Client: How does a small helical binder grip a site where greasy and aromatic side chains lie among lysines and arginines? It has to cover the former without stranding the charges. The target is an FlhC family transcriptional regulator from Methylobacter, possibly just one domain of it.

Target sequence: MSQPTLDQYHLALEMLAYKARISVVAKATGLPPALLRREYVRMHQKSPSCGAMKTTPQFFFKKFSRHKEATLFTFFYSLESEPNMCRKLINAYKRYTAYIKAVWRDEPLIDFSDAWFIAGWHDSGDLRLVRCSNCRSVKLVNKDHNLCCVCHF

Starting minibinder, 68 residues: NNGDRLFKMFNRIIAAADDPELAAELLDAAIYILRKLGEERRIELEKIDLEALEREIYAYVAEQKAKQ

Here is the predicted structure of the unmutated complex.
Amino acid sequence: MSQPTLDQYHLALEMLAYKARISVVAKATGLPPALLRREYVRMHQKSPSCGAMKTTPQFFFKKFSRHKEATLFTFFYSLESEPNMCRKLINAYKRYTAYIKAVWRDEPLIDFSDAWFIAGWHDSGDLRLVRCSNCRSVKLVNKDHNLCCVCHF
Amino acid sequence: NNGDRLFKMFNRIIAAADDPELAAELLDAAIYILRKLGEERRIELEKIDLEALEREIYAYVAEQKAKQ
Repeated sequence: MSQPTLDQYHLALEMLAYKARISVVAKATGLPPALLRREYVRMHQKSPSCGAMKTTPQFFFKKFSRHKEATLFTFFYSLESEPNMCRKLINAYKRYTAYIKAVWRDEPLIDFSDAWFIAGWHDSGDLRLVRCSNCRSVKLVNKDHNLCCVCHF
Repeated sequence: NNGDRLFKMFNRIIAAADDPELAAELLDAAIYILRKLGEERRIELEKIDLEALEREIYAYVAEQKAKQ
């Protein structure tokens, strides 16, 4: 297999700065988990989180607030033209967090690892952005969930 | 609450912008303007006139394009 490039290492550091789970960074960059854990500890002075992650879109549809922020993140992700998926994700997440802090003056509900899963589901077609036929707002949907966050239809 | 009002404004902007590049420009302008308002503490979020803010966002983008 190819050796990690300097670009892959720098992408991993950016993801770790967002406190991404080690498993997400390893999958995204191909870097060894042991290296990533050491870098995380050096950067944050704390061990990275472990344990089960949310693995279904249902988690993000259950609460109105999470659904709204997942919709916003996914929209920013869909606007990125960057061909490298990791760079696309980082750029979208940066824009999303900047918007949440500027607009709601609060911390984002979608953490970076959540964003990784959402981006993957969007790219596979399991989550889709569509226009609401009632109010034309962008809504995030899947086969089981079609609620509009604006007009609630 | 103000979060819901601003989310609705965001969705009105992207619903009006069938061009993704324009939508991105409008959202970036929104971030810029709201950050400046917060830094200057000129207006509380619950007192924001959202229609006036939306017009300001469009005007800002139009002004930036005229300089190109």

Consultant: Every structure and outcome here is computed, not measured. In the starting model, the binder's first two helices lie against target L72, F75, F76, Y99 and V103, while binder D4 and D28 form salt bridges with target K68 and R95. We compare each candidate with the parent sequence, the best design so far. Substitutions are always in the binder.

Client: Take I31L/L45G. I31, in helix 2, rests on target A98 and Y99, and L45, in helix 3, on target V103 and R105. Should the pair go into affinity maturation?

Consultant: Optional; predicted binding seems unaffected, so the parent stays. L31 meets target F76 and Y99, while G45 has no stable contact. Either both changes are tolerated or they offset each other.

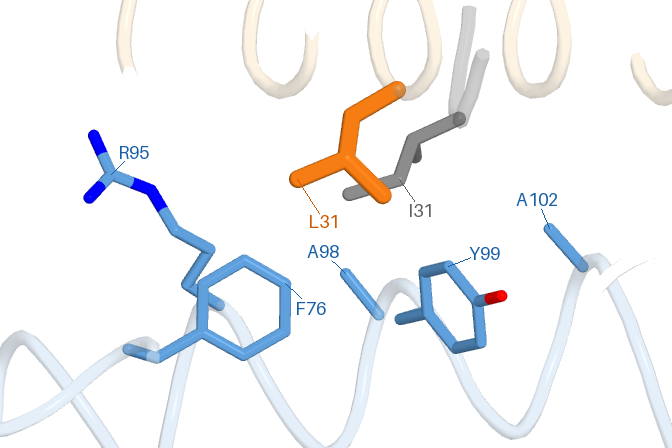
I31L beside target F76, A98 and Y99, with the old side chain gray, the new one orange and target residues blue. Throughout, dashed lines are the polar contacts of just the one model drawn; some don't hold up in repeat predictions, and the text doesn't count them.

Client: Would L45Y, at that same contact with target V103 and R105, be a step backward?

Consultant: More like standing still, by the prediction, and we leave it out. Tyrosine keeps both contacts and adds hydrogen bonds to the backbone of target V103 and W104. These may merely replace bonds to water.

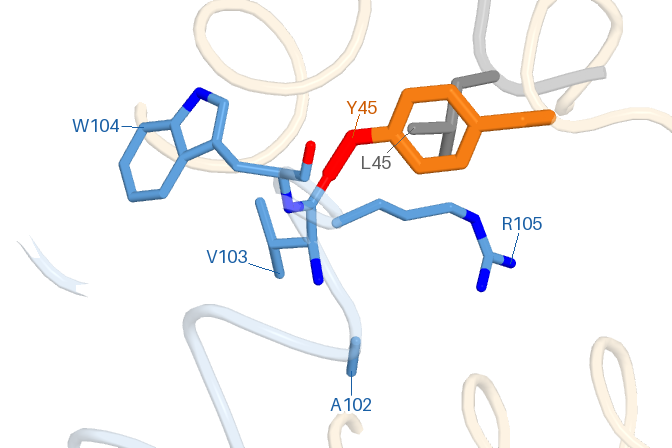
L45Y with target V103, W104 and R105.

Client: E54, in helix 4, has no lasting target contact. Would E54F make modelled binding worse or better?

Consultant: Better, and it enters the parent sequence. F54 makes no contact either, but binder N2 now reaches target W104 and binder L6 meets Y99, while binder K8 leaves target V150. The effect looks indirect, perhaps a resettling of the helices.

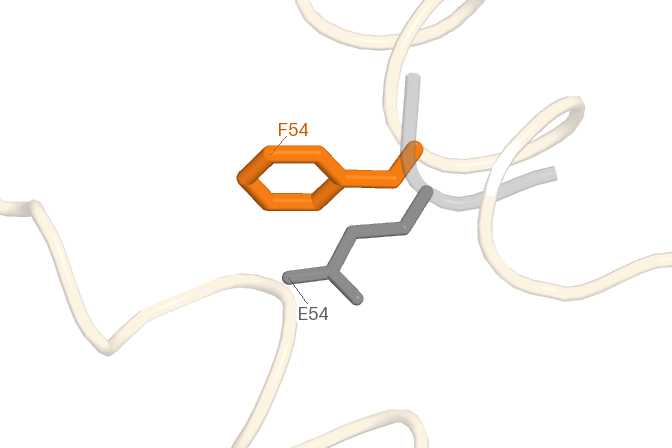
E54F, with no target residue close enough to draw.

Client: L50, also in helix 4, is likewise off the interface. Is L50V favourable or unfavourable?

Consultant: Neither; it looks neutral in the prediction and is set aside. The smaller valine also stays clear of the target.

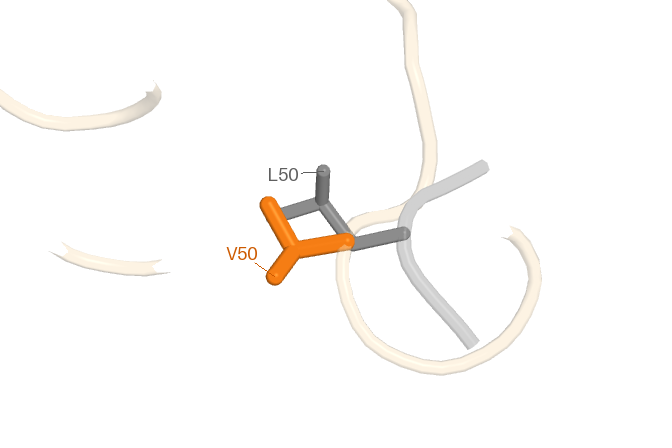
L50V, with no target residue within drawing range.

Client: L27, in helix 2, lies against target F75 and F76. Does L27P make the association less stable?

Consultant: Yes, it is predicted to be far less stable, with no reliable bound arrangement. Proline lacks the backbone NH that a helix needs, so it probably distorts helix 2 as well as removing leucine's cover for two aromatic rings.

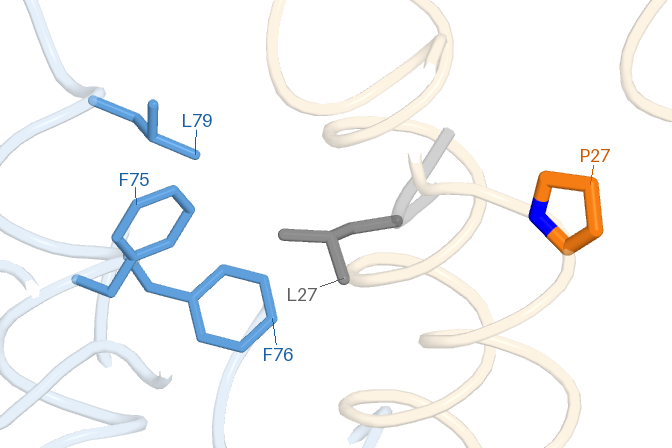
L27P laid onto the earlier design's pose, with target F75, F76 and L79.

Client: Consider N11A/L50V. N11, in helix 1, touches target S137 and hydrogen-bonds to the backbone of V138; L50 touches nothing on the target. Should these go forward?

Consultant: Yes; they seem to boost predicted binding, and both join the parent. A11 contacts target V150, and binder F10, I14 and A15 gain contacts with target V138, S137 and R136, respectively. Since L50V alone is neutral, N11A is the likelier cause. A small side chain may let helix 1 settle against that target strand, outweighing the lost hydrogen bond.

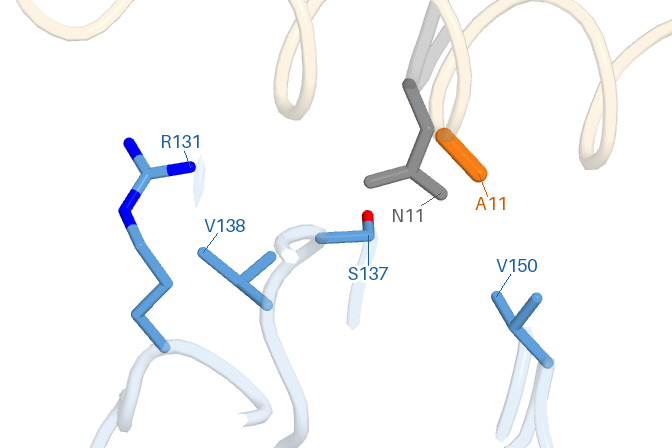
N11A with target S137, V138 and V150.

Client: E46, in helix 3, has no regular partner on the target. Would E46D set the design back?

Consultant: No, nor advance it, according to the model. Aspartate keeps the charge and finds no partner either. The parent retains E46.

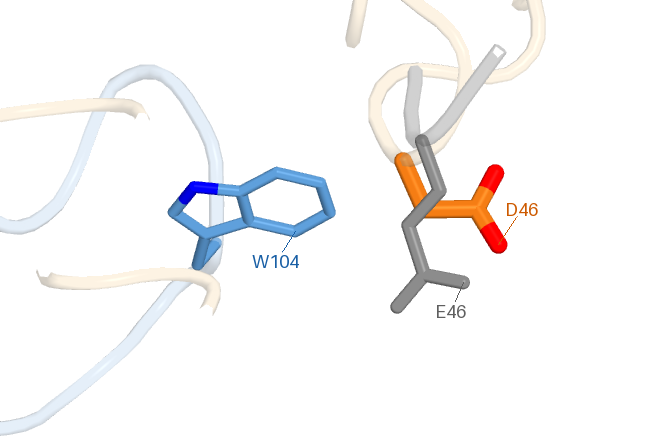
E46D near target W104.

Client: F10, in helix 1, sits among target L72, F75, Y99 and V138, with a backbone-mediated hydrogen bond to Y99. Would F10L be worse or better?

Consultant: Much worse in the prediction, which no longer places the binder with confidence. Leucine is hydrophobic too, but probably cannot fill the space as a broad, flat ring does.

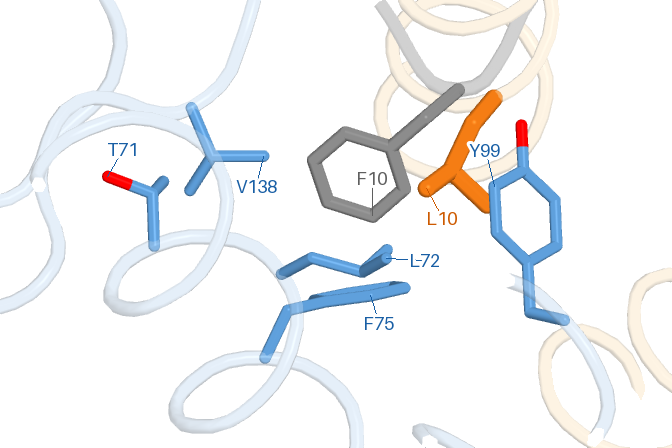
F10L with target L72, F75, Y99 and V138.

Client: K8, in helix 1, has no persistent target contact in this parent. How does K8L rate?

Consultant: Favourable for predicted binding, so it is carried forward. L8 has no persistent contact either, so contacts don't explain the gain. Removing a positive charge might help near a site with several basic residues.

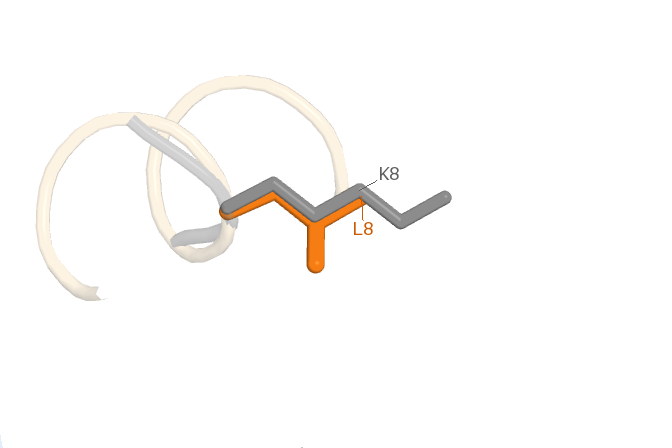
K8L, with no target residue near enough to show.

Client: A17, in the loop after helix 1, hydrogen-bonds through its backbone to target R131. Does A17W destabilise the association?

Consultant: Yes, severely, in the model. Tryptophan reaches target F75, R131 and V138, but binder L6 loses target Y99 and I100, and binder F7 loses T71. Accommodating the ring seems to unseat the other end of helix 1.

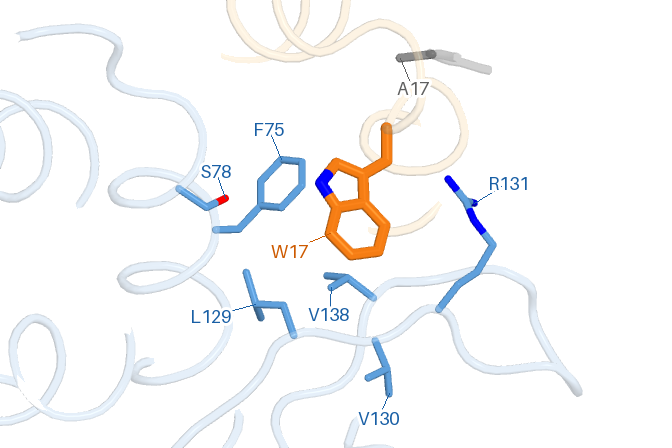
A17W with target F75, R131 and V138, the old binder laid onto the new pose.

Client: Back to F10, amid target L72, F75, Y99 and V138. Should F10N go into maturation?

Consultant: No; it seems to undermine predicted binding. Asparagine touches and hydrogen-bonds to Y99 but abandons the other three. Binder L6 loses target Y99 and I100, and new contacts, including a salt bridge from binder D18 to target R136, don't compensate. Again the missing ring is the likely cost, though the contacts don't explain why leucine fares worse.

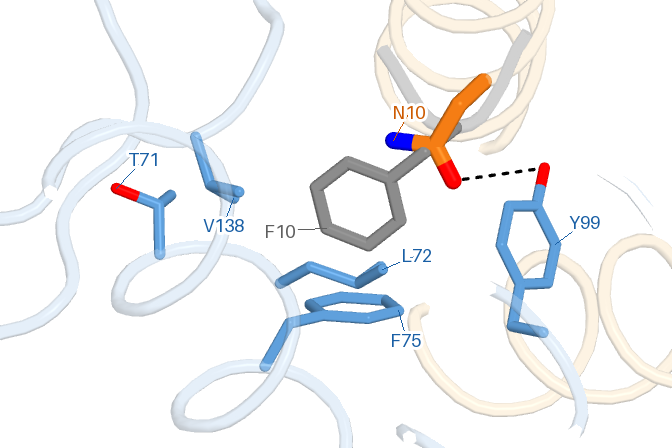
F10N with target L72, F75, Y99 and V138.

Client: F7, in helix 1, touches target K68, T71, C149 and V150, and I31 still lies on A98 and Y99. Would F7W/I31V be a step backward?

Consultant: Yes, modelled binding worsens. W7 trades target T71 for W104 and hydrogen-bonds to the C149 backbone, and V31 adds target A102. Yet binder L6 again loses target Y99 and I100. Helix 1 may be displaced, but neither substitution can be blamed separately.

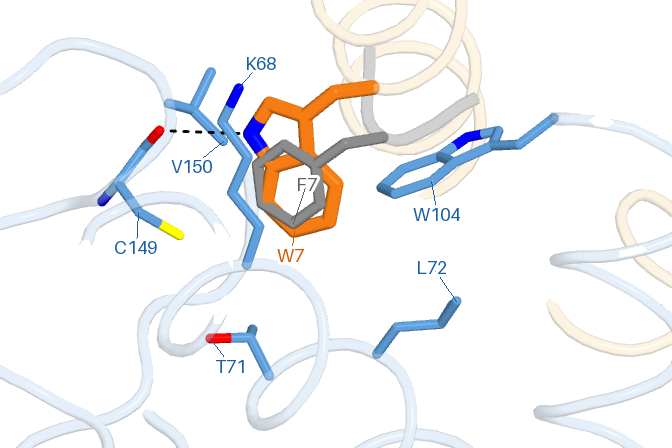
F7W with target K68, T71, W104, C149 and V150.

Client: D4, early in helix 1, pairs with target K68. Would D4E make things worse or better?

Consultant: Neither, as computed, so D4 stays. Glutamate keeps the salt bridge, and the flexible lysine presumably adapts to either length.

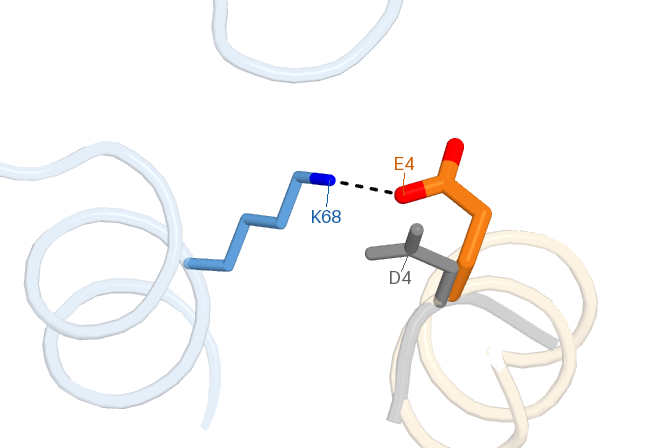
D4E with target K68.

Client: Is A17F favourable or unfavourable, at that loop position whose backbone bonds to target R131?

Consultant: Strongly unfavourable in the prediction. The backbone bond survives, and binder D4, F7 and L8 pick up target F153, but the contacts with target Y99, I100 and T71 lost with tryptophan vanish here too. Both results suggest that a bulky ring at this turn shifts helix 1.

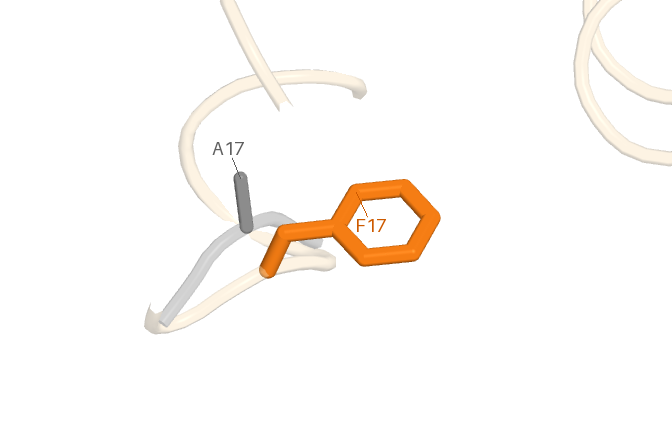
A17F, with no target residue close enough to appear.

Client: Does I31L by itself, replacing the isoleucine on target A98 and Y99, make the association less stable?

Consultant: Yes, predicted stability falls sharply. L31 keeps only A98, and binder L6 loses target Y99 and I100, although binder M9 reaches Y99. Leucine is neutral alongside L45G in the starting design, so its cost apparently depends on context. This parent may rely more on isoleucine's particular branching.

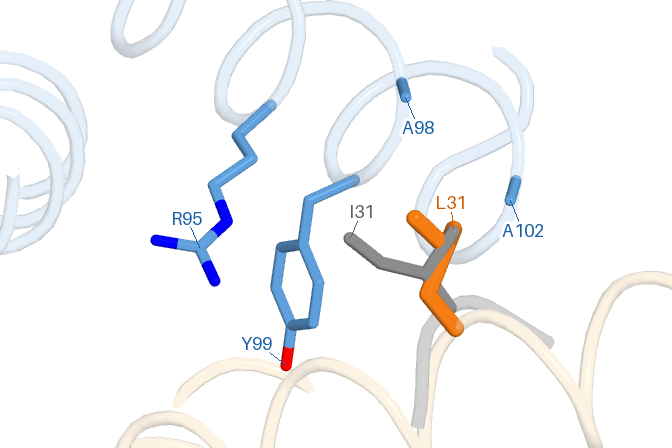
I31L with target R95, A98, Y99 and A102.

Client: F10I/I43M replaces the ring among target L72, F75, Y99 and V138, along with a helix 3 residue touching target V103. Should it advance?

Consultant: No; it seems to undermine predicted binding badly. I10 holds only L72 and Y99, M43 loses its target contact, and binder L6 and A11 lose contacts too. This fits the other replacements of F10, though I43M may share the blame.

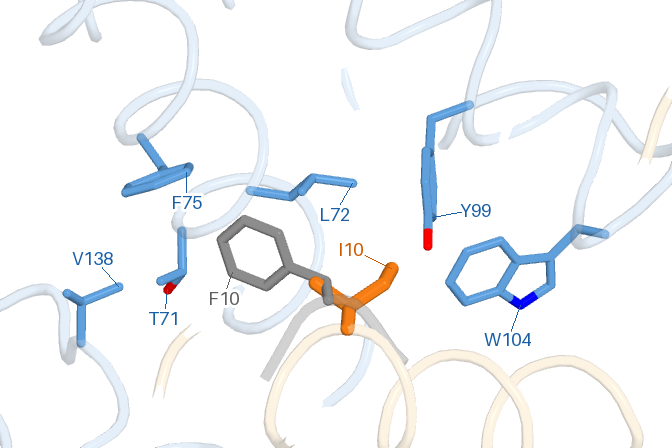
F10I with target L72, F75, Y99 and V138.

Client: Would F7Y be a step backward, where phenylalanine meets target K68, T71, C149 and V150?

Consultant: No, a predicted step forward, and it joins the parent sequence. Tyrosine keeps K68, C149 and V150, drops T71 and shows no new hydrogen bond. Its hydroxyl may suit the partly polar surroundings, but the contacts leave the gain unexplained.

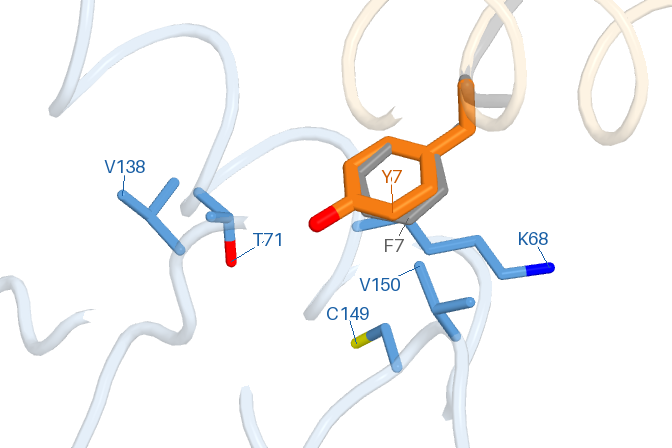
F7Y with target K68, T71, C149 and V150.

Client: In helix 2, L22 has no settled target contact and A23 rests on target F75. Would L22F/A23S be worse or better?

Consultant: Far worse, by the model. F22 only grazes target F75 and L79, and S23 loses its contact. Binder F10 also loses target Y99, and binder A17 its bond to R131. Added bulk or a hydroxyl beside this greasy patch could be responsible; the pair can't tell us which.

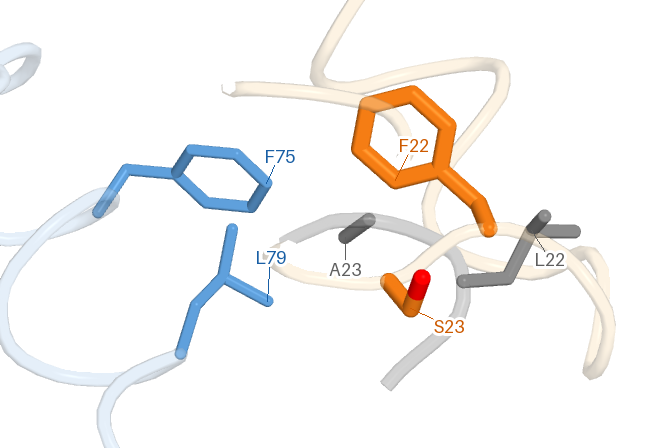
L22F/A23S with target F75 and L79, the old binder laid onto the new pose.

Client: Y7 touches target K68, C149 and V150, while L37, in helix 2, makes no steady contact. Is Y7F/L37R favourable or unfavourable?

Consultant: Unfavourable for predicted binding, so the parent stands. F7 has the same three partners and R37 finds none. Undoing F7Y plausibly contributes, and arginine may add a cost of its own.

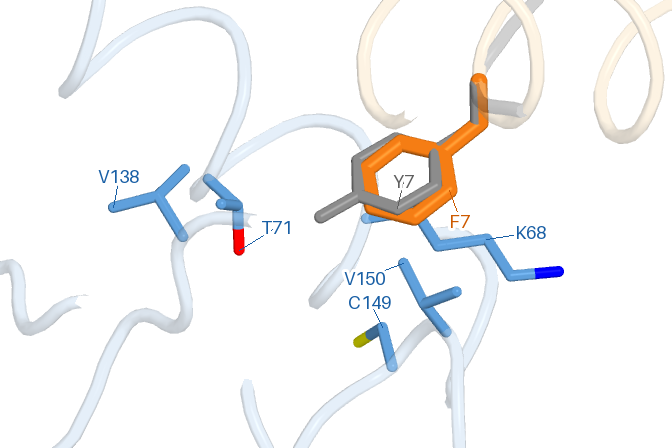
Y7F with target K68, C149 and V150.

Client: Which design comes out best overall?

Consultant: The one carrying F7Y/K8L/N11A/L50V/E54F. It is predicted to bind far better than the starting design, with a confidently modelled interface.

Final sequence: NNGDRLYLMFARIIAAADDPELAAELLDAAIYILRKLGEERRIELEKIDVEALFREIYAYVAEQKAKQ

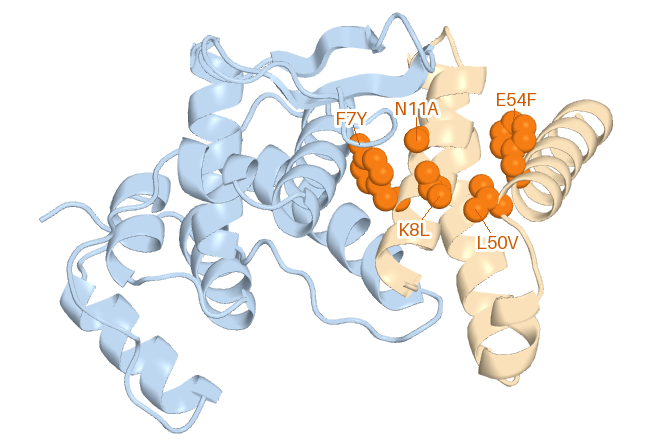
The whole final complex, with the target pale blue, the binder pale orange and side chains that differ from the start as orange spheres.

Client: What does this target want from a binder?

Consultant: The predictions favor a hydrophobic centre of the right shape: binder F10 among target L72, F75, Y99 and V138, L27 on F75 and F76, and I31 on A98 and Y99. Binder L6 rests on target Y99 and I100, contacts that many weaker candidates lose. Around this centre they favor tyrosine at binder position 7 and small alanines at 11, 17 and probably 23. Acids at 4 and 28 pair with target K68 and R95, and either acid serves at 4. Position 45 looks tolerant, and L8 and F54 seem to help without touching the target.

They argue against proline at 27, large rings at 17, removing the ring at 10 and, in the improved design, leucine at 31. Extra contacts at the edge seem a poor trade whenever they cost helix 1 its seat against the target.